Researcher: The site on this SCP domain-containing protein from Amniota mixes exposed aromatic rings with histidines, charged side chains and the backbone of a strand. How does a minibinder cover the greasy parts while giving the polar groups partners in place of water?

The target sequence: MISRLFTCVLPLLHFCLSSGLYQPKTLPDIGDAEFIEECVRTHNGFRSGVNPPASNMLYMSWDPDLAKTARGWAKRCEFKHNIYLQEPGQAHPRFTSVGENLWTGSLSIFSVQDAITSWYKEVRNYTYTTNSCSRICGHYTQVVWAQSYKVGCAVHFCPIVSYFSGTNAAHFVCNYGPA

The starting binder: GILEVYSKDGIKFEVDFDELIVRIKYKGEEKVLNVSYLALTEREGYIYINFTDKETGNEYSLRVDENKRVV

This is the structural model for those sequences.
């Protein structure tokens, strides 16, 4: 008994720490104040820095209903846009037009700032990787849409996300009102 | 698993989200990028594979349609 415990203490401790590799990272919920602040601050940081500057850029603030919509969609672990955003009353009690951005990557590399930065840089990265960007590049446009004044985001741990060939993903969704 | 995407120029990208590797294959030649960042984003029916070359710090984004073709 005792020798078995001592013999296994280091392996059990190591095994318990290794078991954490298959459990979700402690990802924040939509009520987490630091998560909320980081989402809002990061969006407004990019919005204030657009070129050319937009004098009509509305300050973006948190919306708990958009965050609930984002959480509900994130929990499906599907890499596709929410099909209910265009149905009246489905995505938000007041907004009839709700925007969306998606990000999926390994849990080990997830941060709110990196995910939102990836959306903001879409137009610049698009320019580097293709011959044309005849459209505004929708992730960037949604982040900096001057008329969008509400955002709600959620992140969910997904062992598997459809269309994402990796495992143990952080699946991050932001919804915006109005779109 | 590995995501395979193809350009019309005959370039094949093998994207390994678990190992953080992008393999670029063209006419029998292969270049392997170790990436410090690798994630998917989506907009208007296009999938974007976003990655950062760990060695150079260069950032890339591949726009991919539903048929896994770079567009």

Modeller: All structures here are computed, and each effect on binding comes from a calculation on the interface, not from an experiment. Initially, the binder's fifth strand runs along the site, with its Leu40 pairing backbone to backbone with target Thr104. Each variant is compared with the reference, the best design up to that point.

Researcher: What happens with p.Val15Ser and p.Thr41Tyr in the binder?

Modeller: Predicted affinity decreases. Binder Thr41 rests against target Trp103, while Val15, in the second strand, has no lasting target contact. The variant cannot be placed reliably. Tyrosine may be too bulky here, or serine may weaken the sheet; the pair does not separate these possibilities.

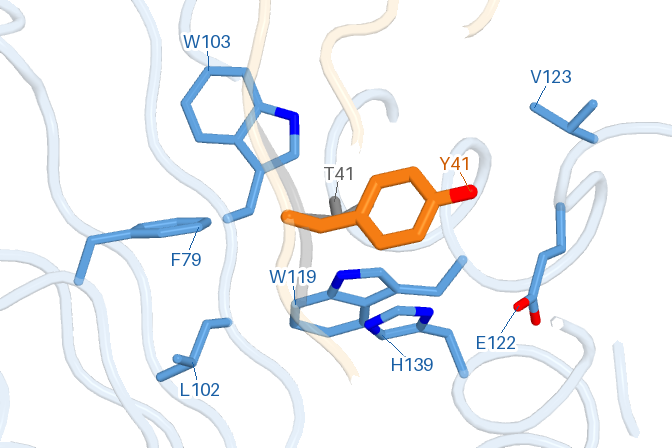
The p.Thr41Tyr site near target Trp103 and Trp119, with the old side chain gray, the new one orange and target residues blue. These views use one predicted model apiece and draw its polar contacts as dashes; the description keeps to bonds found in a majority of the models.

Researcher: And p.Thr41Ile alone?

Modeller: It is predicted to bind worse, with no dependable pose. Isoleucine keeps threonine's branching but is larger and lacks the hydroxyl. As with tyrosine, the space beside target Trp103 may suit something smaller.

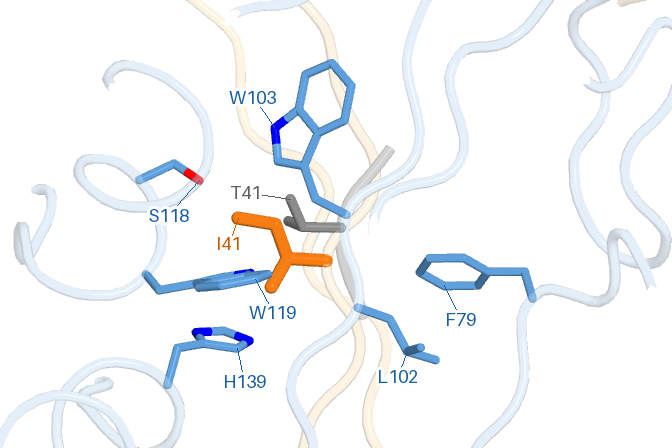
The p.Thr41Ile substitution beside target Leu102, Trp103 and Trp119.

Researcher: What about p.Leu38Phe with p.Glu42Ile?

Modeller: Predicted affinity decreases sharply. Binder Leu38 only grazes target Gly105 and Ile109, but Glu42 lies against Phe79 and His81 and hydrogen-bonds to His81 and, through its backbone, His139. No trustworthy pose remains. Either the added ring or the branched isoleucine could disturb the fifth strand's fit.

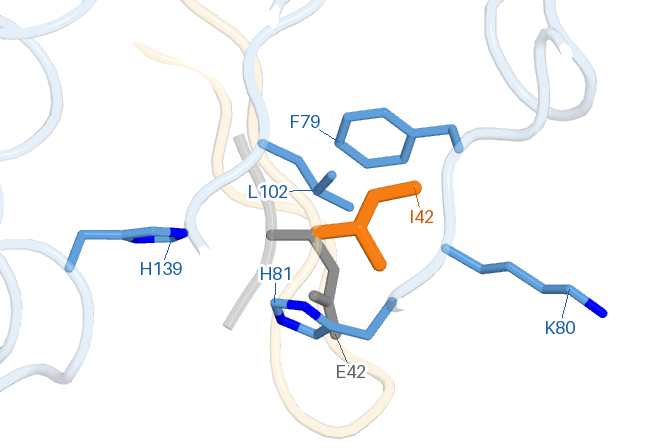
The p.Glu42Ile site, overlaid on the earlier pose, with target Phe79, His81 and His139.

Researcher: How does p.Leu40Ile fare with p.Ser61Ala?

Modeller: The pair is predicted to bind worse, and its placement is uncertain. Binder Leu40 nestles against target Phe79 and Phe164, whereas Ser61 in the seventh strand makes no regular contact. Branching nearer the backbone might spoil the fit against those rings, though alanine could contribute too.

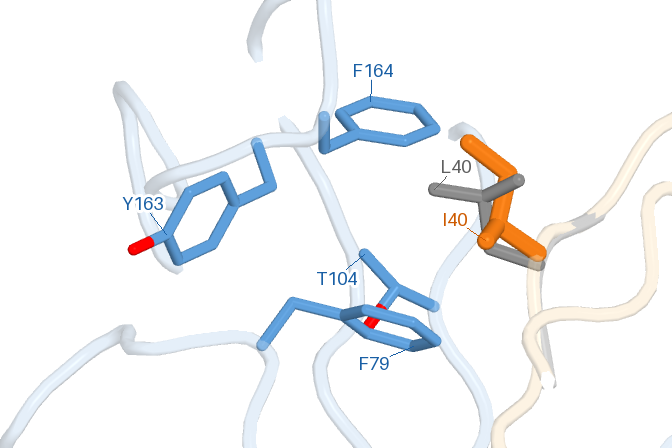
The p.Leu40Ile site, overlaid on the earlier pose, with target Phe79, Thr104 and Phe164.

Researcher: What does p.Leu38Pro do?

Modeller: Predicted affinity decreases, and no clear binding arrangement emerges. Binder Leu38 offers the target little directly, but proline removes a backbone NH and restricts the chain, which plausibly distorts the strand carrying the neighbouring contacts.

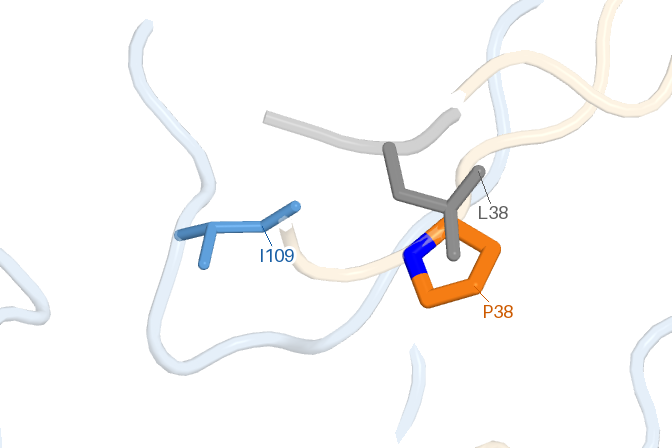
The p.Leu38Pro substitution near target Ile109.

Researcher: And p.Phe51Tyr together with p.Val71Glu?

Modeller: Predicted affinity increases, so this becomes the reference, with both substitutions carried forward. Neither position, in the sixth strand and at the chain's end, touches the target steadily before or after. Elsewhere, binder Leu40 and Lys68 gain packing against target Tyr163. The more polar side chains may subtly alter how the binder sits, but the effect looks indirect and cannot be assigned to either.

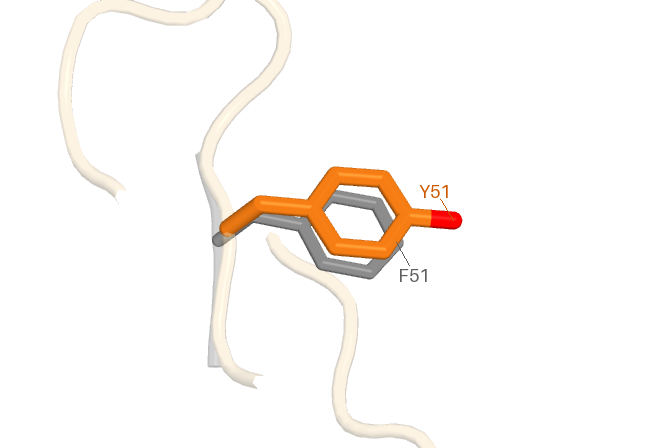
The p.Phe51Tyr site, with no target residue close enough to draw.

Researcher: What follows from p.Glu19Asn?

Modeller: This variant is predicted to bind worse. Neither side chain at this loop position holds a target contact, yet the binder shifts: its Leu40 leaves target Tyr163, and its Thr41 leaves Trp103 and Trp119. That lost packing may account for the decrease, though the contacts do not show why removing the charge moves the binder.

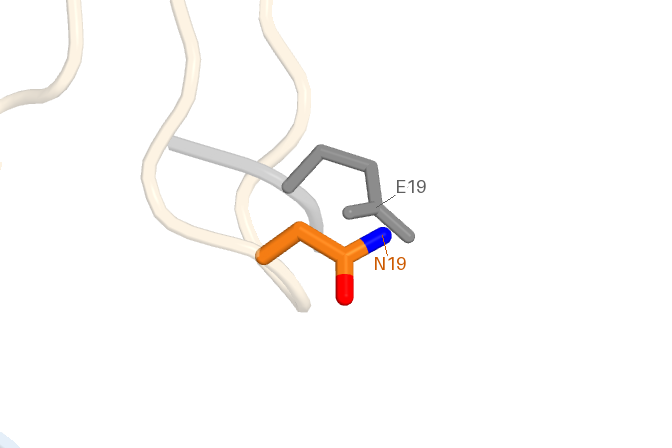
The p.Glu19Asn site, with no target residue within drawing range.

Researcher: How about p.Glu66Gly?

Modeller: Predicted affinity decreases steeply, and the pose becomes unreliable. Binder Glu66 merely brushes target Tyr163, too little to explain this. Glycine may loosen the loop that presents binder Lys68 to the same ring.

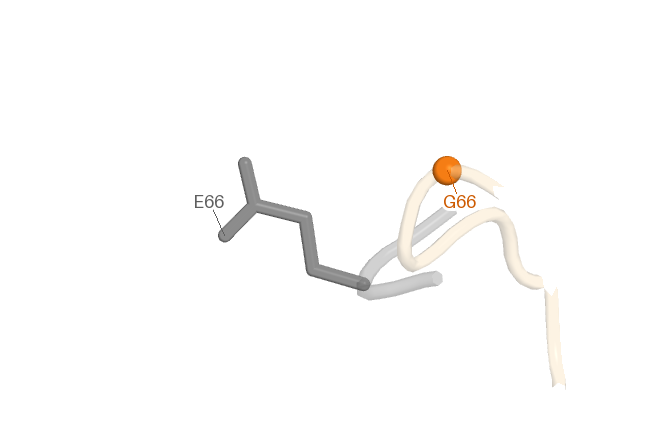
The p.Glu66Gly site, overlaid on the earlier pose, with no target residue near enough to show.

Researcher: What comes of p.Thr41Gln with p.Arg43Gln?

Modeller: It is predicted to bind far worse, without a settled pose. In this reference, binder Thr41 lies against target Trp103 and Trp119, while Arg43 has no persistent contact, although it reached Gly138 and His139 in the starting design. Another larger residue at 41 fits the idea of limited room, but losing arginine's charge may also matter.

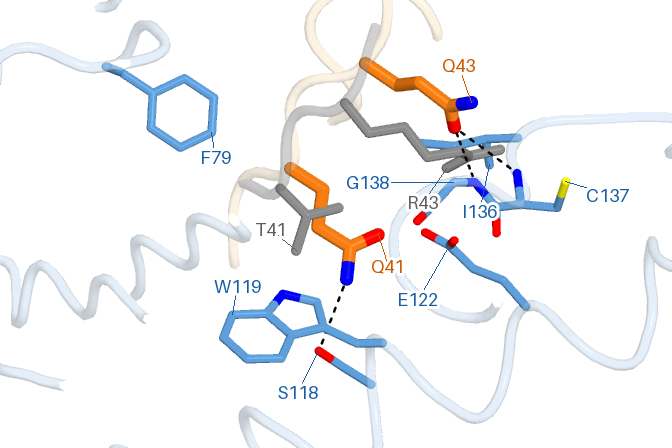
The p.Thr41Gln and p.Arg43Gln substitutions near target Trp119, Glu122 and Gly138.

Researcher: And p.Phe17Ile with p.Arg43Met?

Modeller: Again predicted affinity decreases greatly, with no credible placement. Binder Phe17 reaches from a loop to target Phe164, a meeting of rings that isoleucine cannot reproduce. Methionine also removes Arg43's hydrogen-bonding group, so the responsibility stays unresolved.

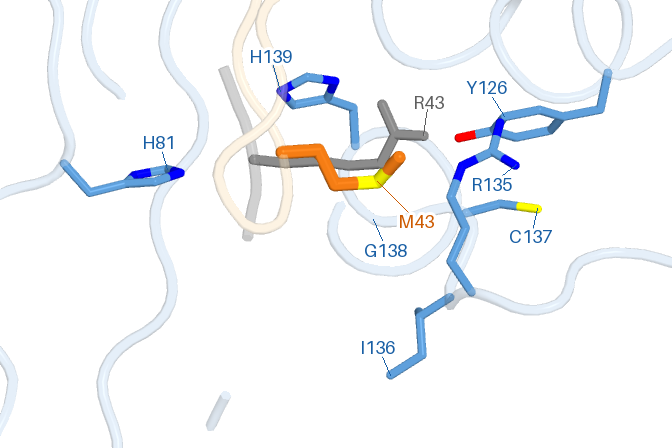
The p.Arg43Met site near target Ile136, Gly138 and His139.

Researcher: What is the effect of p.Arg63Trp?

Modeller: The variant is predicted to bind much worse. Binder Arg63, in the seventh strand, hardly reaches target Arg135. Tryptophan does settle against target Ile136, but binder Lys68 loses Tyr163. A new hydrophobic contact is thus no guarantee of a gain, and this exchange alone does not clearly explain so large a loss.

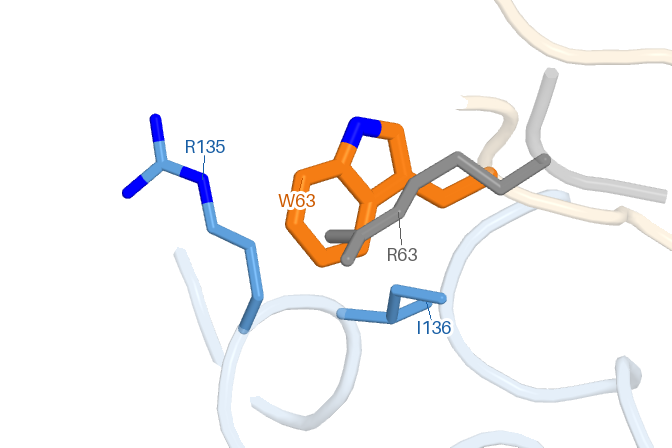
The p.Arg63Trp substitution beside target Arg135 and Ile136.

Researcher: What about p.Ile2Phe and p.Leu40Val?

Modeller: Predicted affinity decreases substantially, and the binder's position is left undefined. Its Ile2 only skims target Ser165, whereas Leu40 sits among Phe79, Tyr163 and Phe164. Valine is shorter and, like isoleucine, branches next to the backbone, so it may fill this aromatic cluster poorly. The phenylalanine's share is unknown.

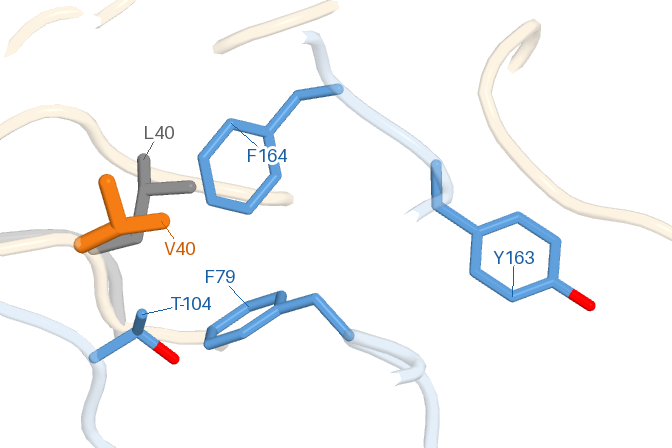
The p.Leu40Val site among target Phe79, Tyr163 and Phe164.

Researcher: How does p.Glu42Met fare?

Modeller: It is predicted to bind far better and becomes the reference. Binder Glu42 lies against target Phe79, His81 and Leu102, hydrogen-bonding to His81. Methionine gives up that bond, keeps the packing and adds Lys80. Its backbone pairs with target Leu102 and bonds to His139, and binder Gly45 gains a backbone bond to His81.

A flexible, uncharged side chain probably avoids the cost of stripping water from a carboxylate and lets the strand settle closer. The earlier isoleucine variant cautions that hydrophobicity may not suffice, although it carried another substitution.

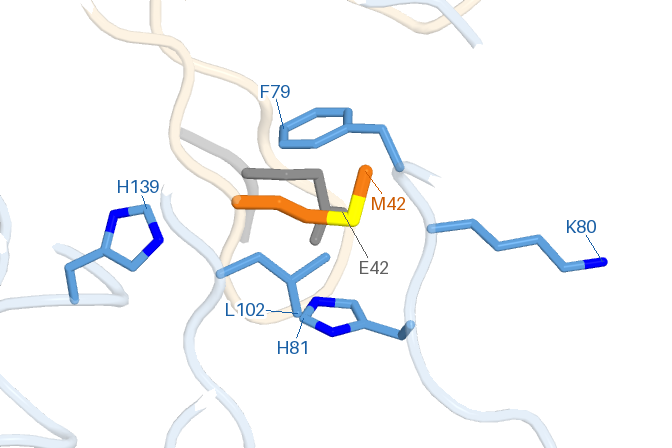
The p.Glu42Met substitution among target Phe79, Lys80, His81, Leu102 and His139.

Researcher: What happens with p.Leu38Phe and p.Glu66Phe?

Modeller: Predicted affinity decreases heavily, and no convincing pose is found. Binder Leu38 lies at the fringe of target Gly105 and Ile109, and Glu66 at the fringe of Tyr163. Every replacement at either position accompanies a loss, suggesting that they support the binder's local shape, but neither phenylalanine appears alone.

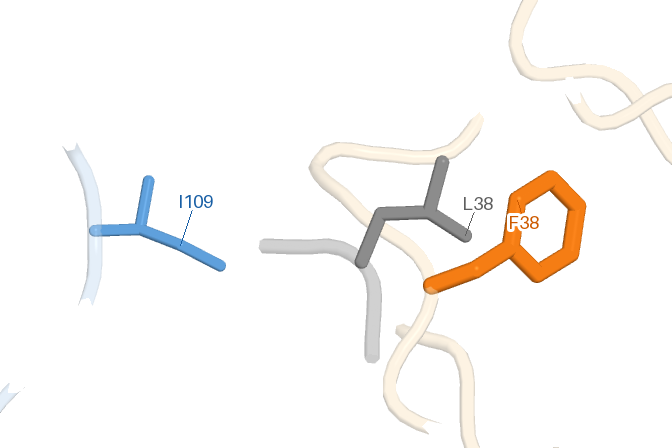
The p.Leu38Phe substitution near target Ile109.

Researcher: And p.Met42Glu with p.Arg43Tyr?

Modeller: This is predicted to bind far worse. Glutamate regains the hydrogen bond to target His81 but loses packing on Lys80, His81 and Leu102, along with the backbone pairing to Leu102. In this reference, binder Arg43 lies along target Asn101, Gly138, His139 and Gln142, hydrogen-bonding to all but Asn101; tyrosine only rests against Ile136 and Gly138.

The binder also shifts. Its Gly1 loses target Ser165, Leu3 moves from Tyr163 to Phe164, and Phe17 moves from Phe164 to Gly105 and Ser106. Undoing the methionine is already expected to be costly, so tyrosine's own effect is uncertain.

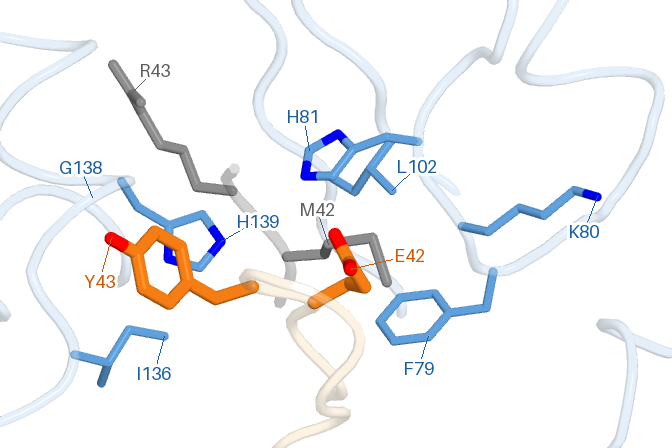
The p.Met42Glu and p.Arg43Tyr substitutions near target Phe79, His81, Gly138 and His139.

Researcher: What does p.Leu3Arg do?

Modeller: Predicted affinity decreases by a wide margin, leaving no reliable pose. Binder Leu3, in the first strand, leans on target Tyr163. Arginine can interact with rings, but here its length and charge probably disrupt a compact nonpolar contact.

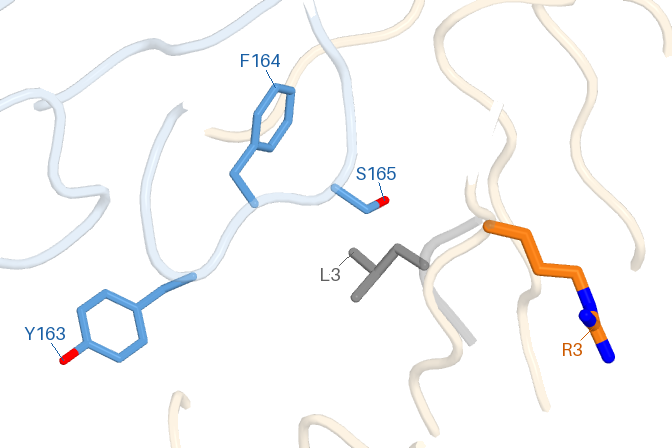
The p.Leu3Arg substitution beside target Tyr163, Phe164 and Ser165.

Researcher: How about p.Phe13Arg with p.Tyr48Phe?

Modeller: Predicted affinity is essentially unchanged, and the reference stays. Binder position 13, in the second strand, has no sustained target contact either way. At 48, in the sixth strand, the ring keeps target Glu122 and trades His139 for Tyr126, while binder Asp65 and Lys68 lose their contacts with Tyr163. The hydroxyl seems dispensable, although opposing effects could cancel.

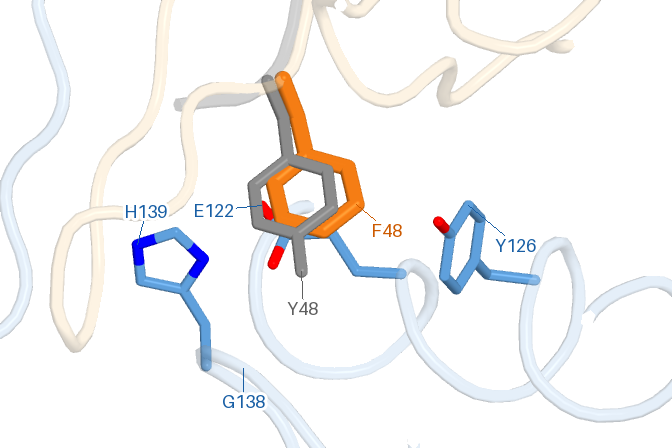
The p.Tyr48Phe substitution near target Glu122, Tyr126 and His139.

Researcher: Which design comes out best overall?

Modeller: The one carrying p.Glu42Met, p.Phe51Tyr and p.Val71Glu. It is predicted to bind far better than the start, with a confidently modelled interface.

Its sequence: GILEVYSKDGIKFEVDFDELIVRIKYKGEEKVLNVSYLALTMREGYIYINYTDKETGNEYSLRVDENKRVE

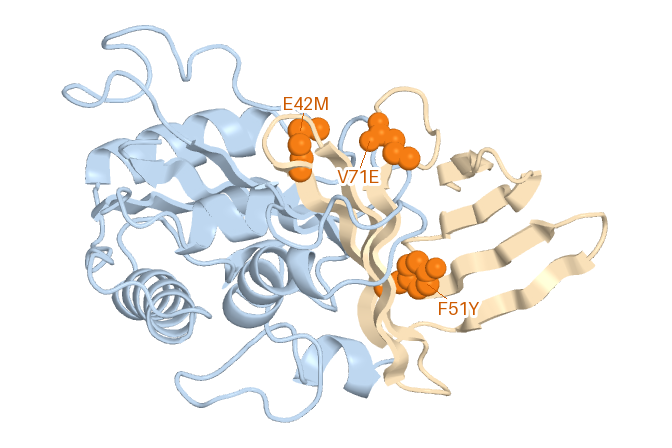
The whole final complex, with the target pale blue, the binder pale orange and side chains that differ from the start as orange spheres.

Researcher: So what does this target want from a binder?

Modeller: The predictions favor a strand that pairs with the backbone of target Leu102 and Thr104. The clearest preference is flexible, nonpolar methionine over glutamate at binder position 42, against target Phe79, Lys80, His81 and Leu102. They also favor small threonine at 41 beside the tryptophans and, from paired substitutions only, leucine at 40 in the aromatic cluster and arginine at 43 bonding to target Gly138, His139 and Gln142.

Around that strand, binder Leu3 and Phe17 cover target Tyr163 and Phe164, and either ring seems acceptable at 48. Binder Asp18 and Tyr37 supply hydrogen bonds, and Glu59 forms a salt bridge with target Lys121, though no variant probes these.

The predictions argue against extra bulk at binder 41, proline at 38, arginine at 3, tryptophan at 63 and, less certainly, branching next to the backbone at 40 or 42. They also favor keeping binder Glu19 and Glu66, which matter more than their scant contacts suggest.